Designing a minibinder against Arp2/3 complex subunit 3

A surface that mixes aromatic rings with charged side chains poses a chemical problem: a binder has to cover the greasy parts without stranding polar groups away from water. The site on actin-related protein 2/3 complex subunit 3, from Neoptera, was such a surface. All structures and outcomes here were computed, with a prediction rather than an assay deciding each verdict.

Target sequence: MPAFHSSFLKPLEIIGNTAILPIKTQFTGPAPLDVSQDTDIIDEALYYFRANVFFRTYEIKSEADRLLIYITLYITECLKKLQRCSNKSQGQNEMYSLAISRFDIPGDPGFPLNSVYGKPQSQKEADFLRGYLTQVRQETGLRVCEKVFGEDGKPSKWWLCFAKRKFMDKSLSGPGQ

Starting minibinder, 72 residues: PSKFPEDEEIIIFILVAFFSEMKAEDPSSVQKFLEDKEEVEELAKELGVKSAEQLIEYAKKALERIKEEEEQ

Backbone model:
Amino acid sequence: MPAFHSSFLKPLEIIGNTAILPIKTQFTGPAPLDVSQDTDIIDEALYYFRANVFFRTYEIKSEADRLLIYITLYITECLKKLQRCSNKSQGQNEMYSLAISRFDIPGDPGFPLNSVYGKPQSQKEADFLRGYLTQVRQETGLRVCEKVFGEDGKPSKWWLCFAKRKFMDKSLSGPGQ
Amino acid sequence: PSKFPEDEEIIIFILVAFFSEMKAEDPSSVQKFLEDKEEVEELAKELGVKSAEQLIEYAKKALERIKEEEEQ
Repeated sequence: MPAFHSSFLKPLEIIGNTAILPIKTQFTGPAPLDVSQDTDIIDEALYYFRANVFFRTYEIKSEADRLLIYITLYITECLKKLQRCSNKSQGQNEMYSLAISRFDIPGDPGFPLNSVYGKPQSQKEADFLRGYLTQVRQETGLRVCEKVFGEDGKPSKWWLCFAKRKFMDKSLSGPGQ
Repeated sequence: PSKFPEDEEIIIFILVAFFSEMKAEDPSSVQKFLEDKEEVEELAKELGVKSAEQLIEYAKKALERIKEEEEQ
């Protein structure tokens, strides 16, 4: 069965070998702005998530796939937290806390996919990437919470049932190098 | 909500994932799900599928793919 890959094949900016793509967000950070964009990499990751999360292996076909992989792993972390939440308000609080907690980026010893991700070439690039991924985490958490709790505020089993899946046998919440 | 066009392949693969999880928990759970009209309608709405009938057609294809994988 084929895995689903990012369509954003022509990024304007790359750090290490990970694409820096525009995202639609109100969260402050260094993400590029593209007002003409209807869908972003986070929309793409959410669309593919329930199909892709099942794969224990995944061929990386582009720098955008590396960002897609990161978001896919992060959605899993979001679902792990949200399965313990009773309502949307609690979920929003958990997603805020998760997004801003300390995390590893490519090059850090704890990052689970260092073997296939390139590290930033300078501290300036590392700082940019950390700020960018913070923005990505914040926006992803917001959108996952909307998927899980929807308009009726009841937790969705159609999302939460994937919380224990381990895309590529990796996890952002533990040493998975 | 998805901004992407409906894609039969993605929907079928999502159903493969759902049904594989259900079978791992309880081998009879997929049949019970397909017999529960309210559950089928709920999932159709969740996936943006036009109707419960259309979801069942996708589900049949998903089960065929699961059977093919079990035979490999």

At the start, the binder's first helix lay across the target's Met1, Phe4, Tyr47, Phe54 and Phe162, while its third helix met the target's Arg50 and Trp158. Each step mutated the baseline, meaning the best design so far, and was judged against it.

Step 1 paired Glu39Ala with Arg65Tyr, and the design ranked about the same. In the binder's third helix, Ala39 gave up a salt bridge to the target's Lys157. In the fourth, Tyr65 rested against the target's Met1 and hydrogen-bonded to its backbone, where arginine had only grazed it. Loss and gain may have cancelled, or both may have mattered little. Neither mutation was kept.

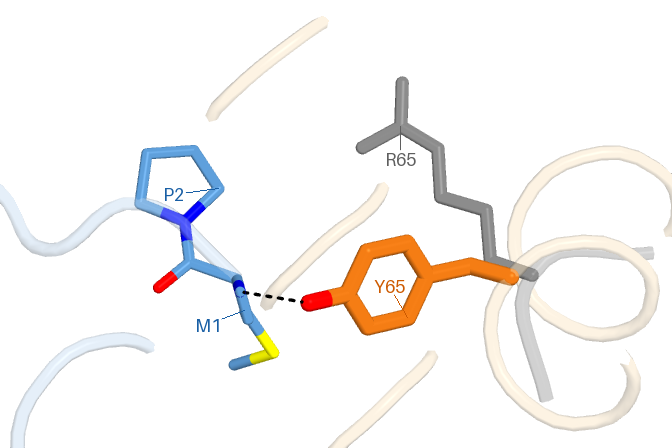
Arg65Tyr beside the target's Met1 and Pro2, with the old side chain gray, the new one orange and target residues blue. Only one of the repeated predictions is pictured each time, with dashes for its possible hydrogen bonds; a bond that most other predictions lack is treated as absent in the text.

Step 2 combined Phe13Leu, Glu42Asp and Glu46Gln, and it underperformed in silico. The binder's Leu13 still touched the target's Met1 and Phe4, and Asp42 preserved a hydrogen bond to the target's Trp158. Neutral Gln46, in the third helix, lost glutamate's salt bridge to the target's Arg50 and hydrogen bond to Trp159. That loss was a plausible cause, though not an isolated one, and the baseline stood.

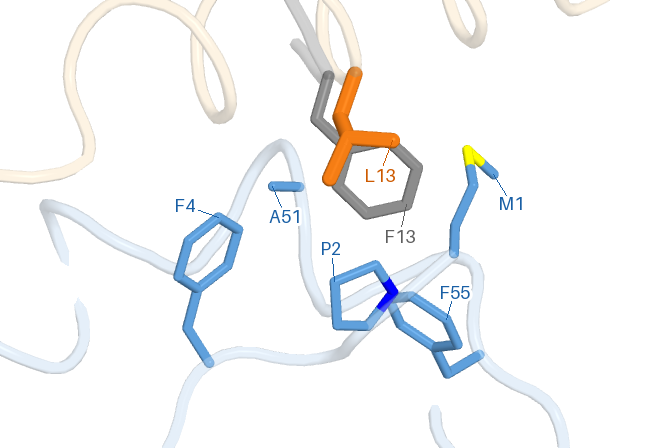
Phe13Leu with the target's Met1, Pro2, Phe4, Ala51 and Phe55.

Step 3 introduced Ile14Tyr and Leu43Phe, and predicted affinity fell sharply. The binder's Ile14 had sat against the target's Arg50 and Ala51, and its Leu43 against the target's Trp158. The mutant could not be placed reliably on the target, so there were no new contacts to interpret. One or both rings may have been too bulky, and both were discarded.

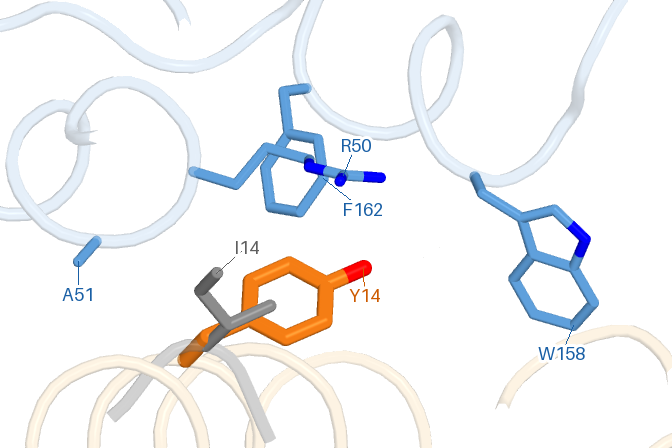
Ile14Tyr with the target's Arg50, Ala51, Trp158 and Phe162.

With Lys3Arg, Glu46Tyr and Leu47Thr in step 4, the modelled interface deteriorated. Binder positions 3 and 47 had little contact before or after. Tyr46 still leaned on the target's Trp158 but, like glutamine, dropped the polar links to Arg50 and Trp159. The binder's Glu42 also lost its hydrogen bond to the target's Trp158. Suspicion again fell on position 46, without proof, and nothing was carried forward.

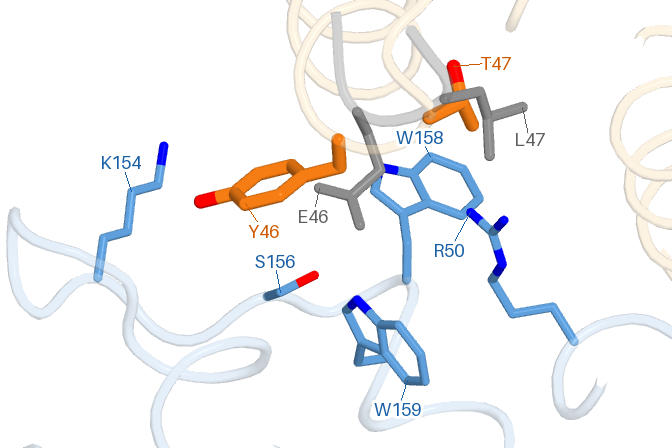
Glu46Tyr and Leu47Thr near the target's Arg50, Trp158 and Trp159.

Step 5 brought Ala17Asn together with Glu42Asp, and the design ranked far higher. In the binder's first helix, Ala17 had simply touched the target's Phe162. Asparagine kept that contact, reached the target's Phe54, and hydrogen-bonded to the backbone of Arg50 and Ala51. An amide can satisfy backbone groups that a methyl group cannot. Since the binder's Asp42 bonded to the target's Trp158 just as glutamate had, Asn17 seemed the likelier contributor, although it was never tested alone. Both mutations entered the baseline.

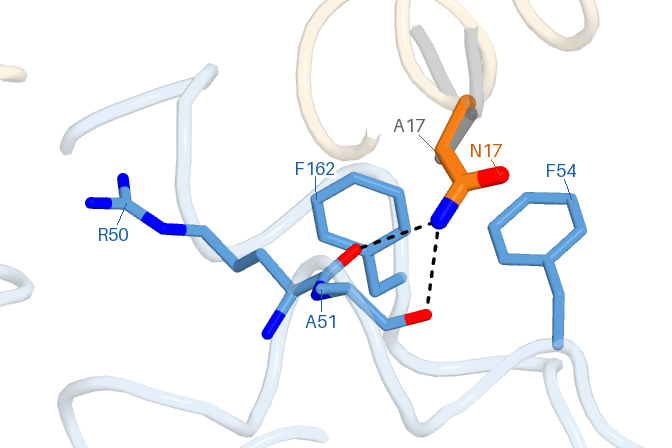
Ala17Asn among the target's Arg50, Ala51, Phe54 and Phe162.

Step 6, Ile14Ser alone, was predicted to boost binding. Serine stayed against the target's Arg50 but no longer packed against Ala51. Further along the helix, the binder's Phe18, Ser20 and Glu21 gained contacts with the target's Arg50, Phe54 and Phe162, respectively. A smaller side chain probably let the helix settle closer, a reading consistent with the poor showing of the design carrying tyrosine here. Ser14 was kept.

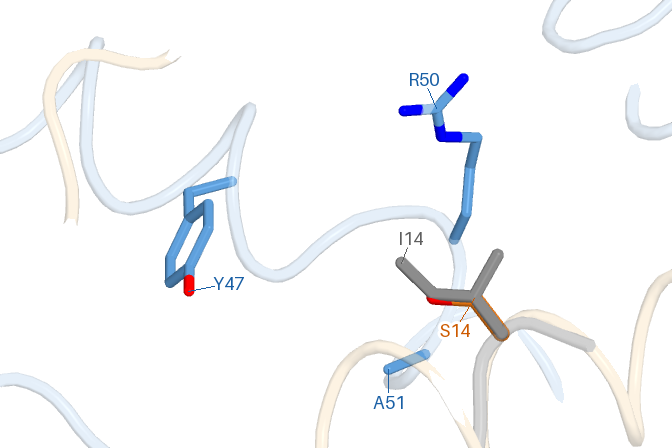
Ile14Ser beside the target's Tyr47, Arg50 and Ala51.

In step 7, Ile10Val left predicted affinity essentially unchanged. At this first-helix position, valine met the same aromatic cluster as isoleucine: the target's Phe4, Tyr47 and Tyr48. The extra carbon was apparently dispensable, but the baseline retained isoleucine.

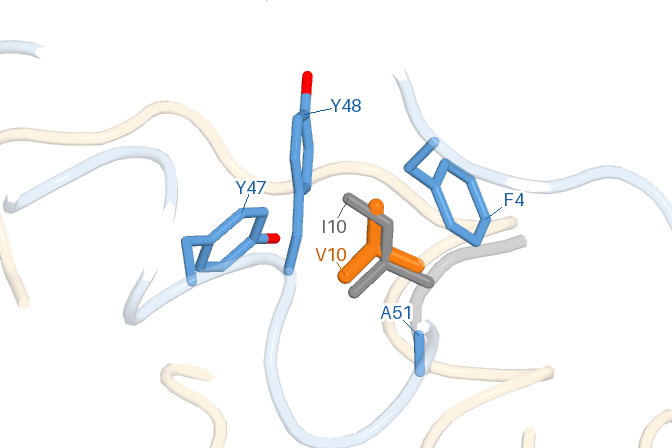
Ile10Val with the target's Phe4, Tyr47, Tyr48 and Ala51.

Step 8 joined Glu21Ile to Val40Ser and performed on a par with the baseline in silico. The binder's Ile21 lost the salt bridge to the target's Arg165, stayed against Phe54 and Phe162, and added Cys161. Nonpolar contact may have made up for the missing charge pair. Binder position 40 had no lasting contact in either form, and neither mutation was adopted.

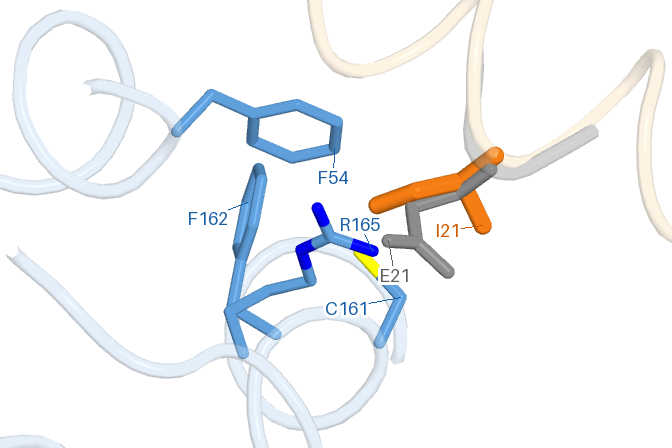
Glu21Ile facing the target's Phe54, Cys161, Phe162 and Arg165.

Step 9 made Glu46Arg, and the modelled interface deteriorated severely. Glutamate's contacts with the target's Arg50, Trp158 and Trp159 vanished, and arginine bonded instead to the backbone of the target's Lys147. The binder's Ser14 and Phe18 also came away from the target's Arg50. Placing a positive charge beside another probably disturbed the whole patch. This mutation, which was rejected, showed that position 46 mattered in its own right.

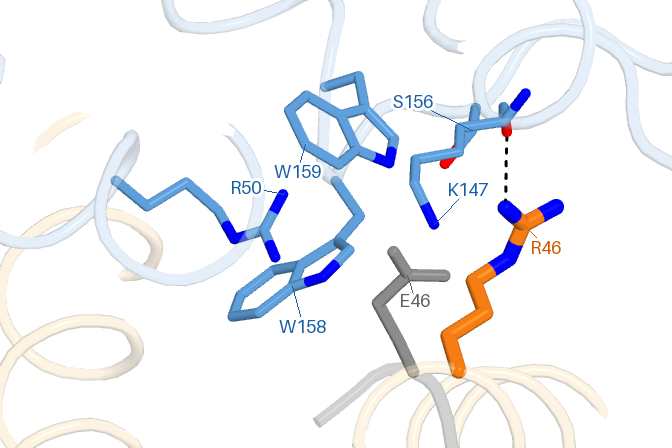
Glu46Arg with the target's Arg50, Lys147, Trp158 and Trp159.

Step 10 combined Ile10Val, Phe18Ile and Glu46Ser, and it outperformed the baseline in silico. The binder's Val10 kept its aromatic partners, while Ile18 held the target's Trp158 and Phe162 but let go of Arg50 and Cys161. The binder's Ser46 lost the bond to the target's Trp159 and replaced the Arg50 salt bridge with side-chain and backbone hydrogen bonds. Its Ser14 also gained a hydrogen bond to the backbone of the target's Ala51.

A negative charge at position 46 was therefore not essential in this setting. What glutamate and serine shared, and glutamine, tyrosine and arginine lacked, was a polar link to the target's Arg50. Valine alone had been neutral, which pointed toward the other two mutations without separating them. All three joined the baseline.

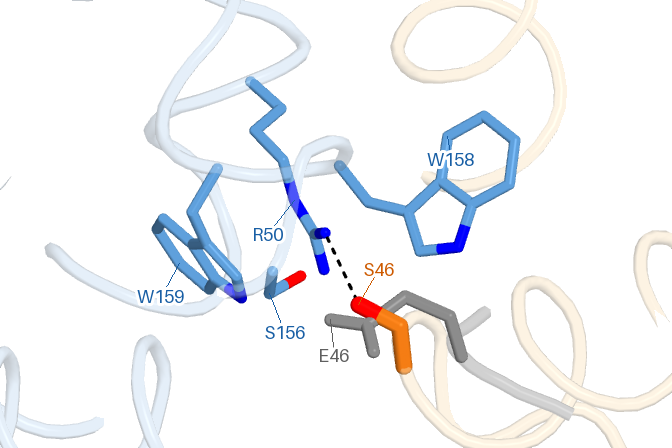
Glu46Ser beside the target's Arg50, Ser156, Trp158 and Trp159.

After Phe13Ala and Glu69Met in step 11, the ranking hardly moved. The binder's Ala13 lost the target's Met1 and Pro2, kept Phe4 and picked up Ala51. In the binder's fourth helix, Glu69 had only brushed the target's Met1, and methionine found no stable partner. These contacts with the target's amino terminus seemed to count for little, and the baseline stayed.

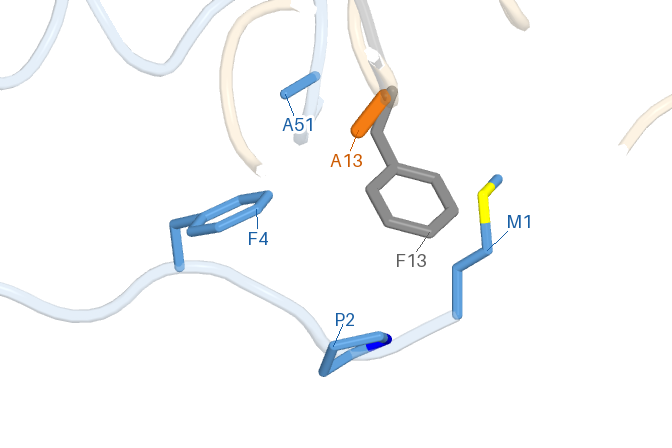
Phe13Ala near the target's Met1, Pro2, Phe4 and Ala51.

Step 12 made Phe13Ala by itself, and predicted affinity held steady. Alanine touched the target's Met1, Phe4 and Ala51, where the ring had covered Met1, Pro2 and Phe4. A large side chain could evidently sit in the interface without contributing much. The binder kept Phe13.

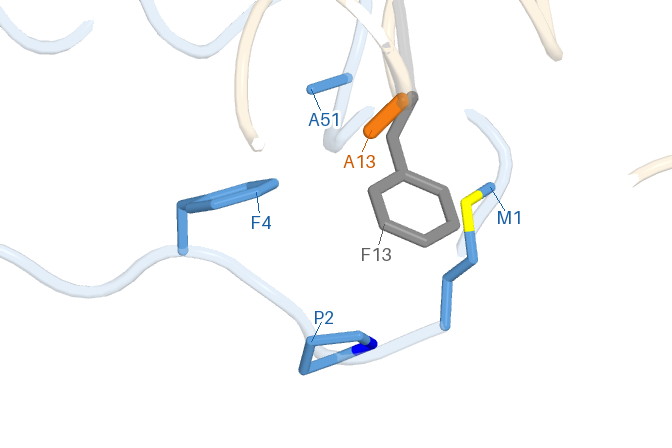
Phe13Ala with the target's Met1, Pro2, Phe4 and Ala51.

Step 13 introduced Asp7Glu, Glu21Ile and Val40Ser, leaving the modelled interface neither better nor worse. In the binder's opening loop, Glu7 scarcely reached the target's Tyr47, and the backbone hydrogen bonds from binder positions 5 and 7 to that tyrosine disappeared. Ile21 again forfeited the salt bridge to the target's Arg165 while retaining the nonpolar contacts, and Ser40 stayed clear of the target. Those polar links appeared expendable, and no mutation was retained.

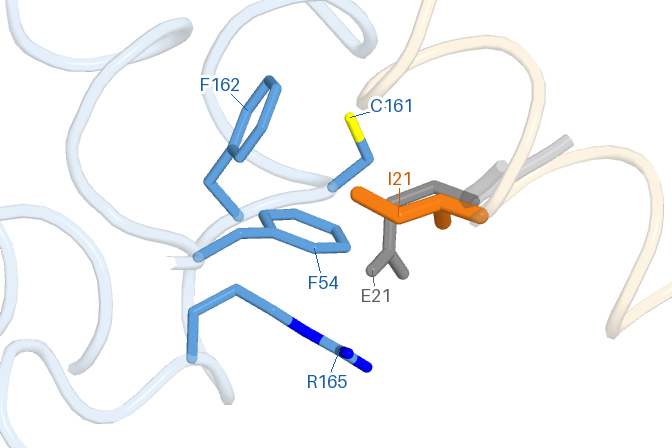
Glu21Ile among the target's Phe54, Cys161, Phe162 and Arg165.

Step 14, Pro1Leu with Val10Ile, ranked level with the baseline. The binder's first residue made no persistent contact either way, and the restored isoleucine met the target's Phe4, Tyr47 and Tyr48 as valine had. The two branched side chains again looked interchangeable, and the baseline was unaltered.

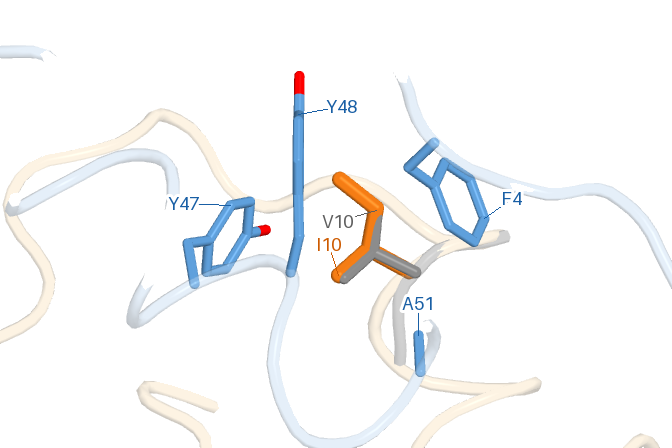
Val10Ile beside the target's Phe4, Tyr47, Tyr48 and Ala51.

In step 15, Asp7Glu alone was predicted to make no real difference to binding. The longer side chain largely lost aspartate's contact with the target's Tyr47, and the loop's backbone hydrogen bonds went too. The binder's Glu6 gained a contact with the target's Phe4, which may have compensated. Asp7 remained.

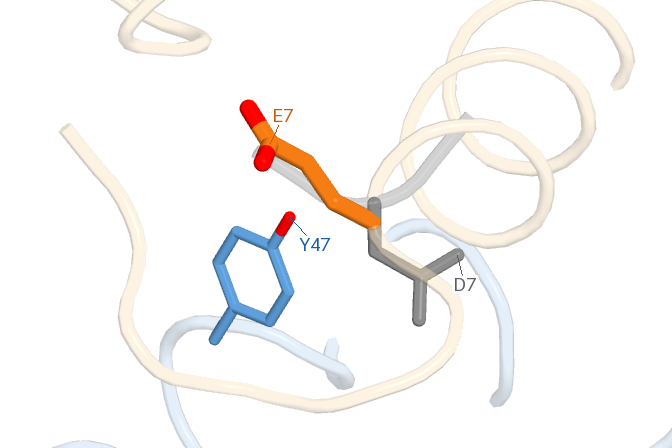
Asp7Glu next to the target's Tyr47.

The best design overall came from step 10 and ranked far higher than the start. It carried Ile10Val, Ile14Ser, Ala17Asn, Phe18Ile, Glu42Asp and Glu46Ser, and its interface was predicted with confidence.

Final sequence: PSKFPEDEEVIIFSLVNIFSEMKAEDPSSVQKFLEDKEEVEDLAKSLGVKSAEQLIEYAKKALERIKEEEEQ

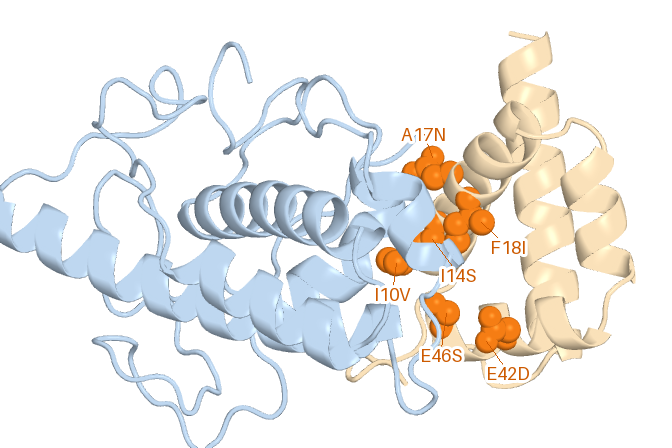
The whole final complex, with the target pale blue, the binder pale orange and the side chains that differ from the start as orange spheres.

Taken together, the predictions favored compact polar side chains around the target's Arg50 and Ala51: serine at binder position 14, asparagine at 17 to bond with the backbone, and a partner for Arg50 at 46, either serine or glutamate. Among the gains, only that of Ser14 was isolated. Around this polar center, the favored designs covered the target's rings, with valine or isoleucine at binder position 10 against the target's Phe4, Tyr47 and Tyr48. Nonpolar residues at binder positions 18, 33 and 43 lay against the target's Trp158, and an acid at 42 hydrogen-bonded to it.

Binder positions 7, 13 and 21 tolerated the changes seen in the level-ranking designs. The clearest thing to avoid was arginine at binder position 46. On the weaker evidence of combined mutations, the predictions also disfavored other residues there that abandoned the target's Arg50, and bulky rings placed together at binder positions 14 and 43.